The target is a transcriptional regulator from Burkholderiaceae, possibly a single domain of the full protein.

Target sequence: MAYFSALREVCYPESVLIFAPATHMTPDEFQTALDQLGWKQADFCRMAGVDKNTPSRWLKGTTPIPGWTPRFLGMALEIRRLATLIEPPKVV

Starting binder sequence: DEELIRRFRERLRRVYPYLEQLEQAFESGEDWDEGEEDTEELRQSIRRLRRIVRRALRNMTSEEDMRRYARELLDELAN

Folding the sequences together gives this model.
Amino acid sequence: MAYFSALREVCYPESVLIFAPATHMTPDEFQTALDQLGWKQADFCRMAGVDKNTPSRWLKGTTPIPGWTPRFLGMALEIRRLATLIEPPKVV
Amino acid sequence: DEELIRRFRERLRRVYPYLEQLEQAFESGEDWDEGEEDTEELRQSIRRLRRIVRRALRNMTSEEDMRRYARELLDELAN
């Protein structure tokens, strides 16, 4: 509750906020997020449990991208950035 | 070291709302694609991730803790 108040403006530049708003994610935004994660469509399908053809339909615009997708991708991006923020002990 | 822990905690605070929203979406059926494959594995993964983040936000006091929690999160995301 109180913890999300501290997140408002703290900001994260571009790479984190592509999906912060509850607005519809565009096919371009979807593909960009996969590229940033290093995921192929198959990786996304495996992680999210969706049909292998689902990302293709989203990219063609045949079906709209559901609201959970940008939230899932935003979460995955934030977690990957945690790894770059803290280096494994072998570096220290 | 304290600055690194502070930054890590700040990022966890950004992740936590996403996890809550995803869990709420599972419960309400918001925007979930009907006719798609079973999302139970994703739901369980999200629950485990939220638990790790919550524990980290409450209990992390050292850089060792931070590294342990980060590894747990990365392992969950990778499978």

All structures and binding outcomes here are computed by a structure prediction model, and none is measured in an experiment.

## Step 1: W32L

The binder's W32 sits in a loop and rests against the target's W68. With W32L, predicted affinity stays about level. Leucine only grazes W68, and the binder's E37 stops packing against the target's D51. The contact between the two tryptophans therefore seems to contribute little. The starting design remains the baseline.

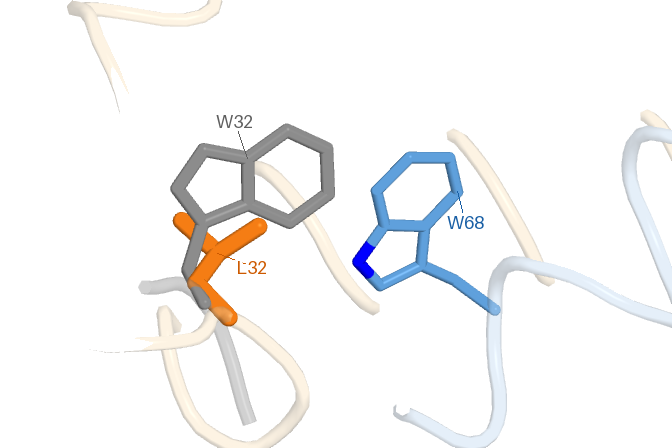
W32L beside the target's W68, with the old side chain gray, the new one orange and target residues blue. Only one of the repeated predictions is pictured each time, with dashes for its possible hydrogen bonds; the text follows the consensus of the predictions, so the two can differ.

## Step 2: R11M and L22I

Both changes lie in binder helix 1. R11 forms a salt bridge with the target's E78, touches L82 and sits near the like-charged R81, while L22 lies against the target's W68, R71 and F72.

Predicted affinity falls sharply. The model cannot place the binder with confidence, so there are no new contacts to interpret. Two well-connected residues change together, and either could be responsible. The baseline stands.

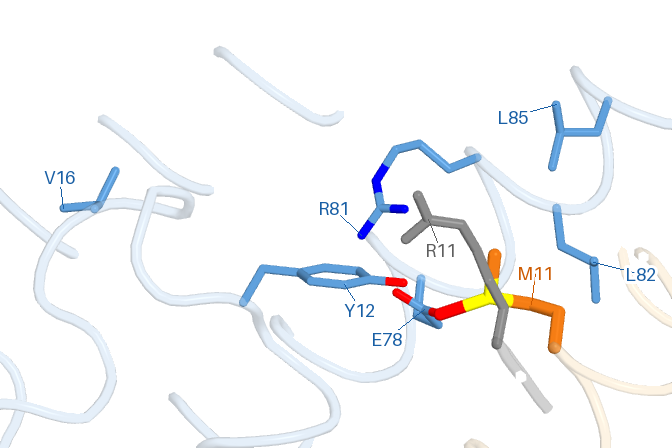
R11M with target residues including E78, R81 and L82.

## Step 3: V15A and L42F

The binder's V15, in helix 1, touches the target's E78. L42, in helix 2, contacts the target's A48 and F72.

Predicted affinity rises, and this design becomes the baseline. A15 still touches E78, while F42 keeps leucine's partners and adds the target's W68. The binder's E37 also leaves the like-charged target D51. A phenyl ring plausibly fills the space beside two target aromatics better than leucine, though its contribution cannot be separated from that of V15A.

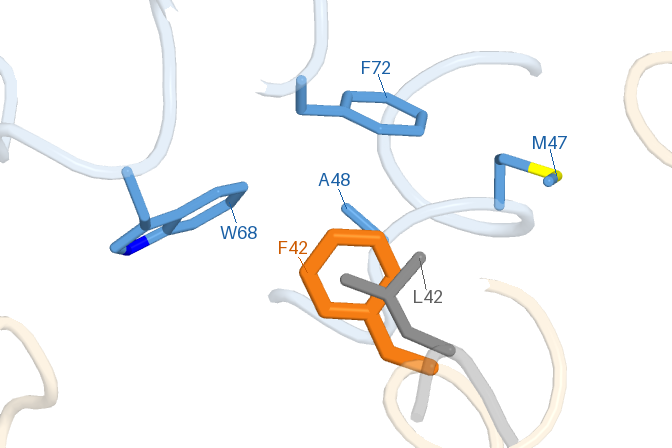
L42F among the target's M47, A48, W68 and F72.

## Step 4: A25M

A25, in binder helix 1, has no consistent contact with the target. Replacing it with methionine raises predicted affinity, and the change is kept.

M25 reaches the target's G67, W68 and R71. The binder's D31 gives up its contacts with those same residues, including a salt bridge to R71. The likely lesson is that a long, flexible, nonpolar side chain anchored on a helix covers this patch better than a charged loop residue.

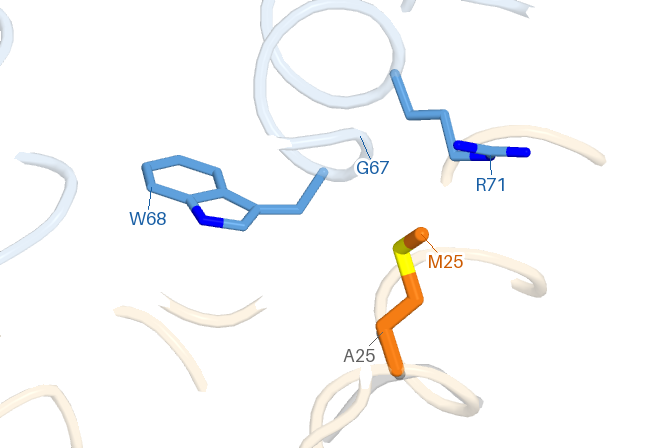
A25M near the target's G67, W68 and R71, with the old binder overlaid on the new pose.

## Step 5: L4T and F42N

L4, early in binder helix 1, only brushes the target's L85. F42 nestles among the target's M47, A48, W68 and F72.

The pair brings a steep fall in predicted affinity and is discarded. T4 brushes L85 much as leucine does, but N42 merely skims A48 and G49. Leaving a hydrophobic pocket to a small polar amide is the more likely cause, although it is not tested alone.

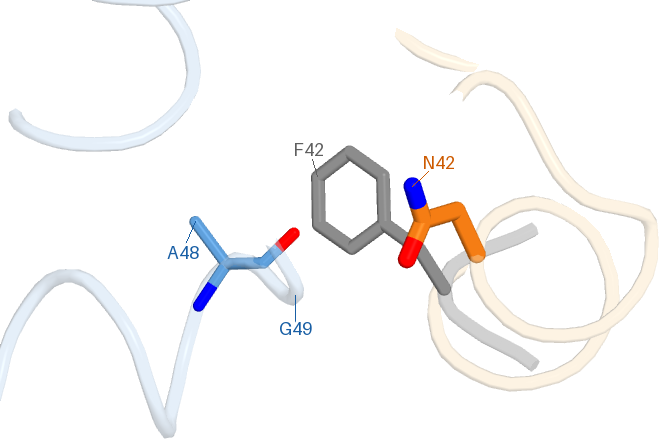
F42N by the target's A48 and G49, with the old binder overlaid on the new pose.

## Step 6: E36W and T39R

These binder loop residues make only glancing contacts, E36 with the target's G49 and T39 with A48 and G49.

Predicted affinity hardly moves, so the baseline stays. W36 lies against the target's G49, V50 and W68 and hydrogen-bonds to the A48 backbone, while R39 finds no steady partner. The loop also gains backbone hydrogen bonds to the target's G49 and D51. These additions do not explain the flat result, a reminder that more contacts need not mean tighter predicted binding.

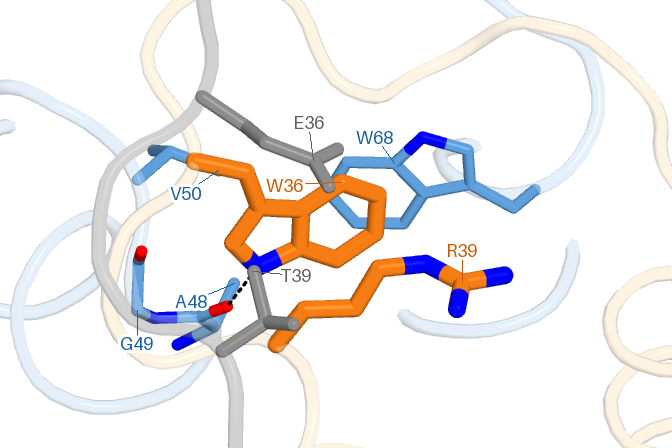
E36W and T39R with the target's A48, G49, V50 and W68.

## Step 7: A15I, L22F and L74I

In binder helix 1, A15 touches the target's E78, and L22 meets W68, R71 and F72. In helix 3, L74 rests on the target's I79 and A83.

Predicted affinity drops a long way, and none of the three is kept. I15 and F22 both reach the target's M75, I15 also reaches I79, and I74 loses I79. The binder shifts, and its R14, Y18 and Q21 each lose a contact. Extra bulk on helix 1 may be prying it out of position, but L74I could also contribute.

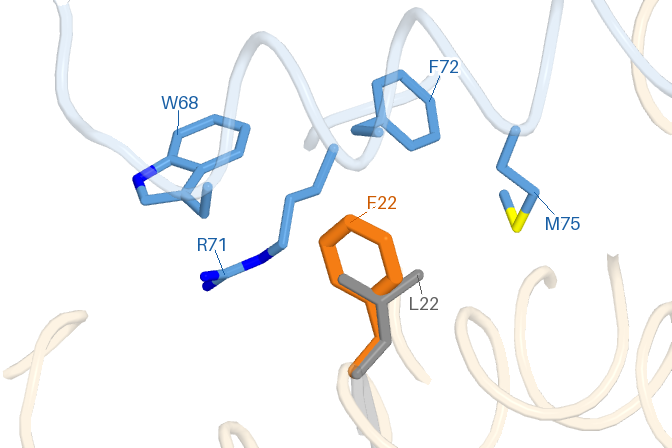
L22F with the target's W68, R71, F72 and M75, the old binder superimposed on the new pose.

## Step 8: F42Q and A78I

The binder's F42 occupies the pocket formed by the target's M47, A48, W68 and F72. A78, in binder helix 3, lightly touches the target's R46 and M47.

There is a large fall in predicted affinity, leaving the baseline as it is. Q42 hydrogen-bonds to the target's A48 backbone and touches A48 and G49, but loses M47 and both aromatics. The I78 backbone hydrogen-bonds to the target's R46. Together with step 5, this suggests that a polar group cannot replace hydrophobic packing at position 42, though both steps include another change.

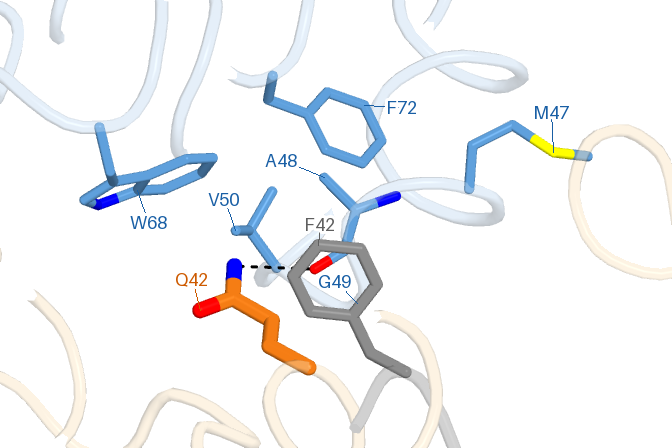
F42Q among target residues including M47, A48, W68 and F72.

## Step 9: R11Y

In the current baseline, the binder's R11 lies against the target's R81 and L82, with its positive charge close to that of R81.

Tyrosine sends predicted affinity far down and is rejected. No reliable pose emerges. Because the change is made alone, it shows that position 11 is sensitive, and that removing a like-charge pairing is not enough. The long, rigid ring may simply fit badly here.

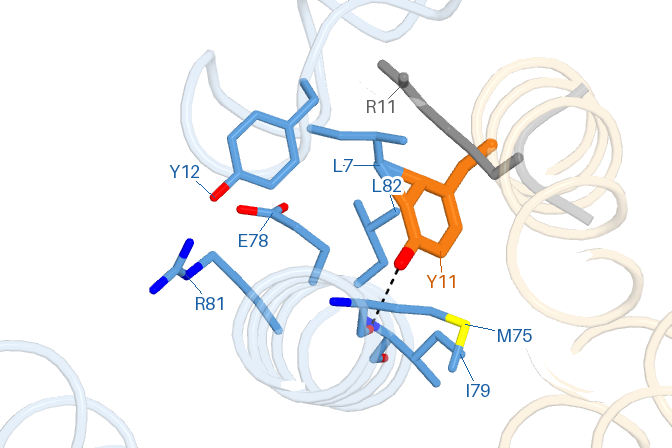
R11Y with target residues including Y12, E78, R81 and L82.

## Step 10: R7K and L73Q

R7, in binder helix 1, has no stable target contact. L73, in helix 3, touches the target's I79.

Predicted affinity falls heavily, and the model finds no convincing placement for the binder. R7K preserves the charge, whereas L73Q puts a polar amide where leucine meets a hydrophobic surface. That makes L73Q the stronger suspect, on chemical grounds only. Neither is carried forward.

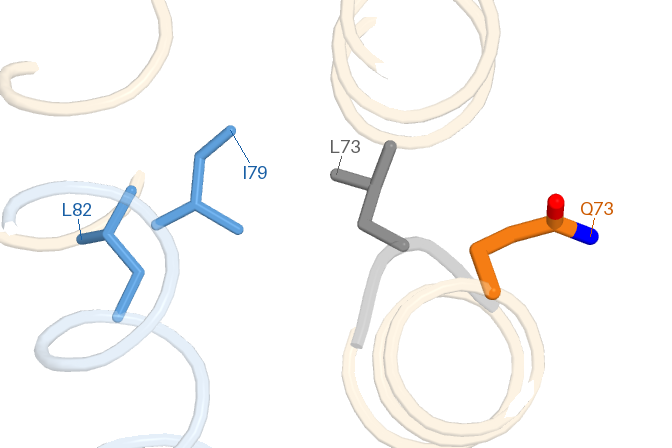
L73Q beside the target's I79 and L82.

## Step 11: R11H, E37R and D38V

The binder's R11 rests on the target's R81 and L82. In the loop, E37 touches the target's G49 and lies near the like-charged D51, while D38 just grazes G49.

Predicted affinity rises, and all three changes join the baseline. H11 keeps R81 and L82 and hydrogen-bonds to the target's E78. R37 has no steady contact, and V38 settles on the target's W68 as the binder's W32 leaves it.

Histidine is smaller than tyrosine and mostly neutral, so it may fit while easing repulsion from R81. Removing two acids near D51 and adding nonpolar cover for W68 could help too. The credit cannot be divided.

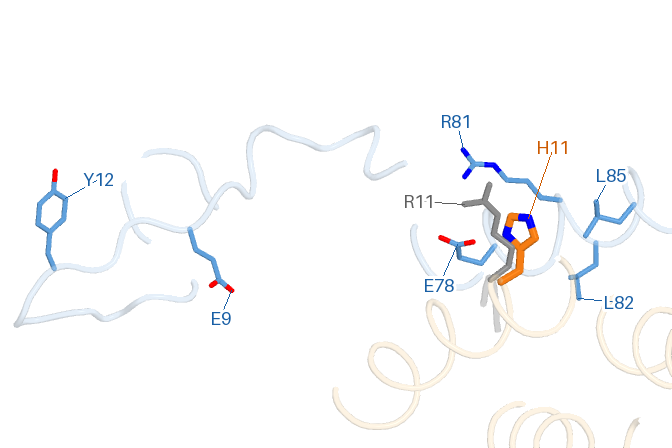
R11H with target residues including E78, R81, L82 and L85.

## Step 12: A15E, E36S and L74K

The binder's A15 touches the target's E78, E36 hydrogen-bonds to the backbone of the target's D51, and L74 lies on the target's I79 and A83.

The result is a sharp fall in predicted affinity, and the baseline holds. E15 puts a negative charge next to E78, K74 loses I79, and S36 makes a backbone hydrogen bond to the target's W68. The binder moves, shedding helix 1 contacts with the target's E78, R81 and L85. Charge repulsion and lost hydrophobic packing are both plausible causes.

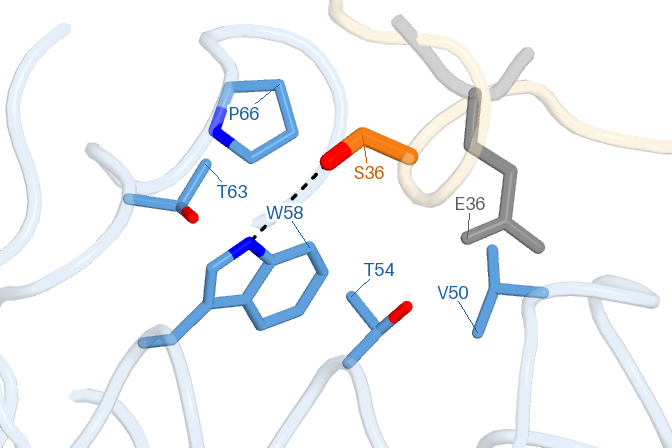
E36S near the target's V50, T54 and T63, with the old binder overlaid on the new pose.

## Step 13: T39F and L74W

The binder's T39 touches the target's G49 and shares a backbone hydrogen bond with A48. L74 contacts the target's I79 and A83.

Predicted affinity falls, so both changes are dropped. F39 loses the hydrogen bond and only skims G49, while W74 lies against the target's R80 instead of leucine's partners. The binder shifts, and its V38 leaves the target's W68. Either ring may be too bulky for its site.

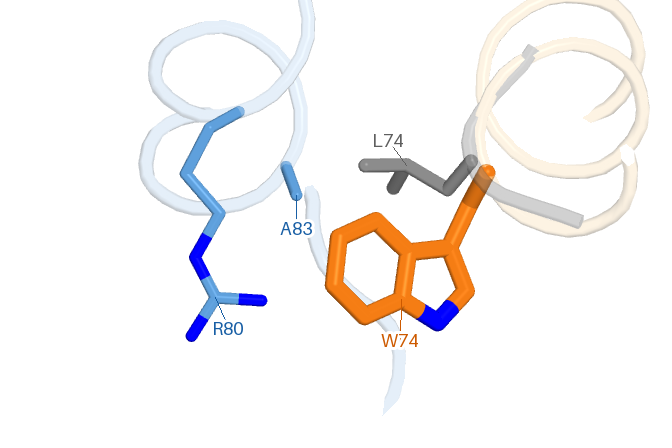
L74W with the target's R80 and A83, the old binder superimposed on the new pose.

## Step 14: E2A and T39S

E2, at the start of binder helix 1, has no lasting target contact. T39 lies by the target's G49, its backbone bonded to that of A48.

This time predicted affinity rises, giving a new baseline. A2 remains off the interface, and S39 keeps the backbone bond. The binder's V38 gains the target's A48, D31 gains W68, and A15 gains M75. The smaller serine may let the loop settle more closely, but an indirect effect of E2A is also possible.

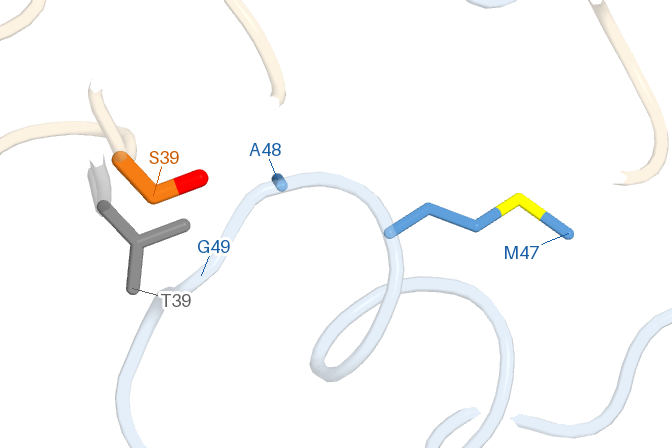
T39S beside the target's M47, A48 and G49.

## Step 15: R7K

The binder's R7 now leans on the target's L85. With lysine in its place, predicted affinity is essentially unchanged, and the baseline keeps arginine.

K7 touches L85 too, probably because both side chains have a long nonpolar stem. This tolerance strengthens the case against L73Q in step 10, although the baseline has changed since then.

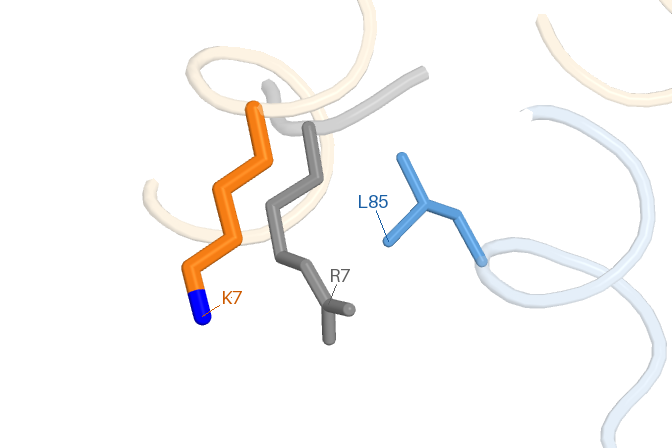
R7K next to the target's L85.

## Step 16: E34P and A78L

E34, in the binder's loop, touches the target's T63. A78, in helix 3, makes no steady contact in this baseline.

Predicted affinity goes down, and the pair is set aside. P34 loses T63, and L78 only brushes the target's W39 and M47. The loop rearranges, with the binder's E36 trading packing on the target's D51 for T54. Proline may restrict the loop unfavorably, though A78L could share the blame.

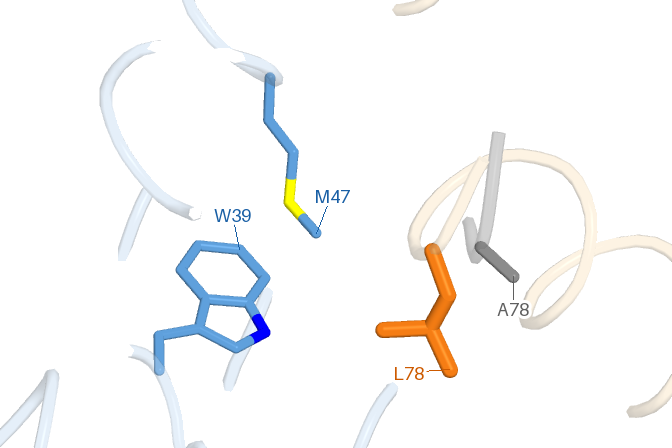
A78L near the target's W39 and M47.

## Step 17: R14H

R14, in binder helix 1, lies against the target's E78 and forms a salt bridge with it. Histidine leaves predicted affinity about where it was, so R14 stays.

H14 hydrogen-bonds to E78 and touches both it and the target's Y12. A hydrogen bond with some extra packing apparently serves about as well as the salt bridge.

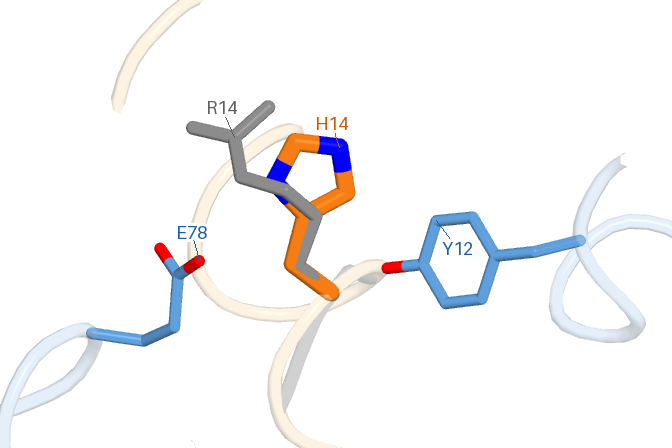
R14H with the target's Y12 and E78, the old binder overlaid on the new pose.

## Step 18: D31G, E63L and A70S

The binder's loop residue D31 touches the target's W68. In helix 3, E63 has no consistent partner, and A70 sits against the target's I86.

Predicted affinity falls, and the baseline is retained. G31 forms backbone hydrogen bonds with the target's G67 and W68, L63 stays off the interface, and S70 only grazes L82, A83 and I86. A hydroxyl may suit that hydrophobic patch poorly, and glycine may loosen the loop, but neither effect is isolated.

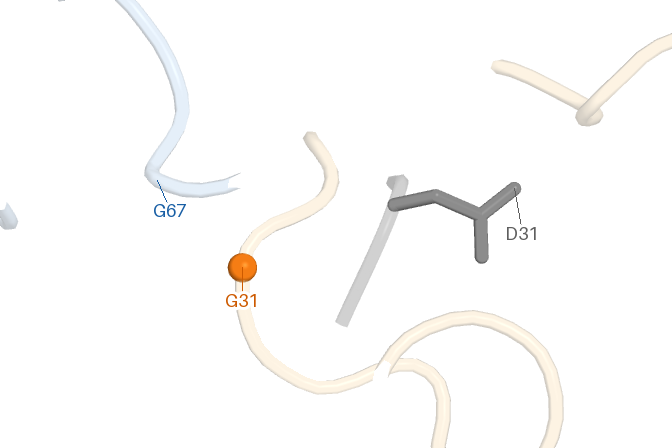
D31G by the target's G67, with the old binder superimposed on the new pose.

## Step 19: L77Y

L77, in binder helix 3, fits against the target's W39, A76 and I79. Tyrosine lowers predicted affinity and is not adopted.

Y77 keeps all three partners and adds the target's M47. Elsewhere, the binder's A15 loses the target's M75, and E36 loses its hold on D51. The larger ring may nudge the binder enough to spoil distant contacts.

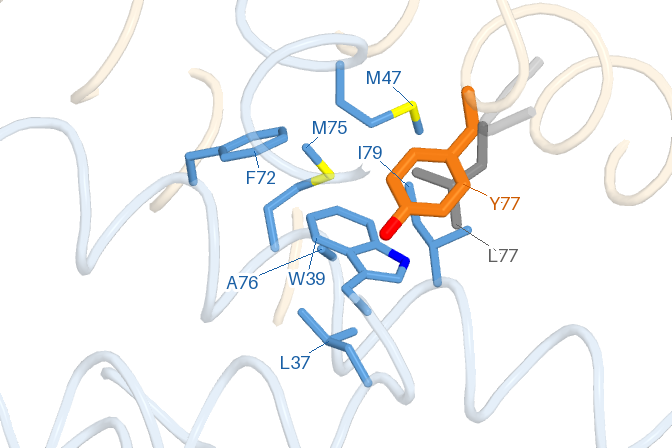
L77Y among target residues including W39, M47, A76 and I79.

## What the predictions favor

The best design is the baseline from step 14, carrying E2A, R11H, V15A, A25M, E37R, D38V, T39S and L42F. Its predicted affinity is far above that of the starting design, and its interface is modelled with confidence.

Final binder sequence: DAELIRRFREHLRRAYPYLEQLEQMFESGEDWDEGERVSEEFRQSIRRLRRIVRRALRNMTSEEDMRRYARELLDELAN

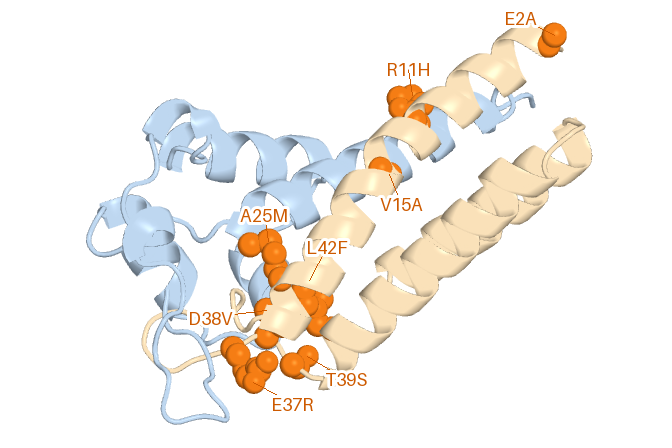
The final complex, with the target pale blue, the binder pale orange and side chains that differ from the start as orange spheres.

The predictions favor nonpolar cover for the target's W68 and its neighbors. Methionine at binder position 25 has the clearest support, since it is tested alone. F42, L22 and V38 complete that cover, and designs with polar amides at 42 fare badly.

Along the target's helix from M75 to I86, the binder's F8, Y18 and L19 provide packing, though they are never varied. The predictions favor a small residue at 15, histidine over tyrosine at 11, and a hydrogen-bond donor for the target's E78 at 14. In binder helix 3, they favor A70 and leucines at 73, 74 and 77. Every design that replaces L74 loses that position's contact with the target's I79 and shifts, although other changes always accompany it.

In the loop, the favored design has a small serine at 39, its backbone bonded to the target's A48, and no acid at 37 or 38. The predictions argue against polar groups on the hydrophobic patches, an acid facing the target's E78, and extra bulk where a side chain already fits.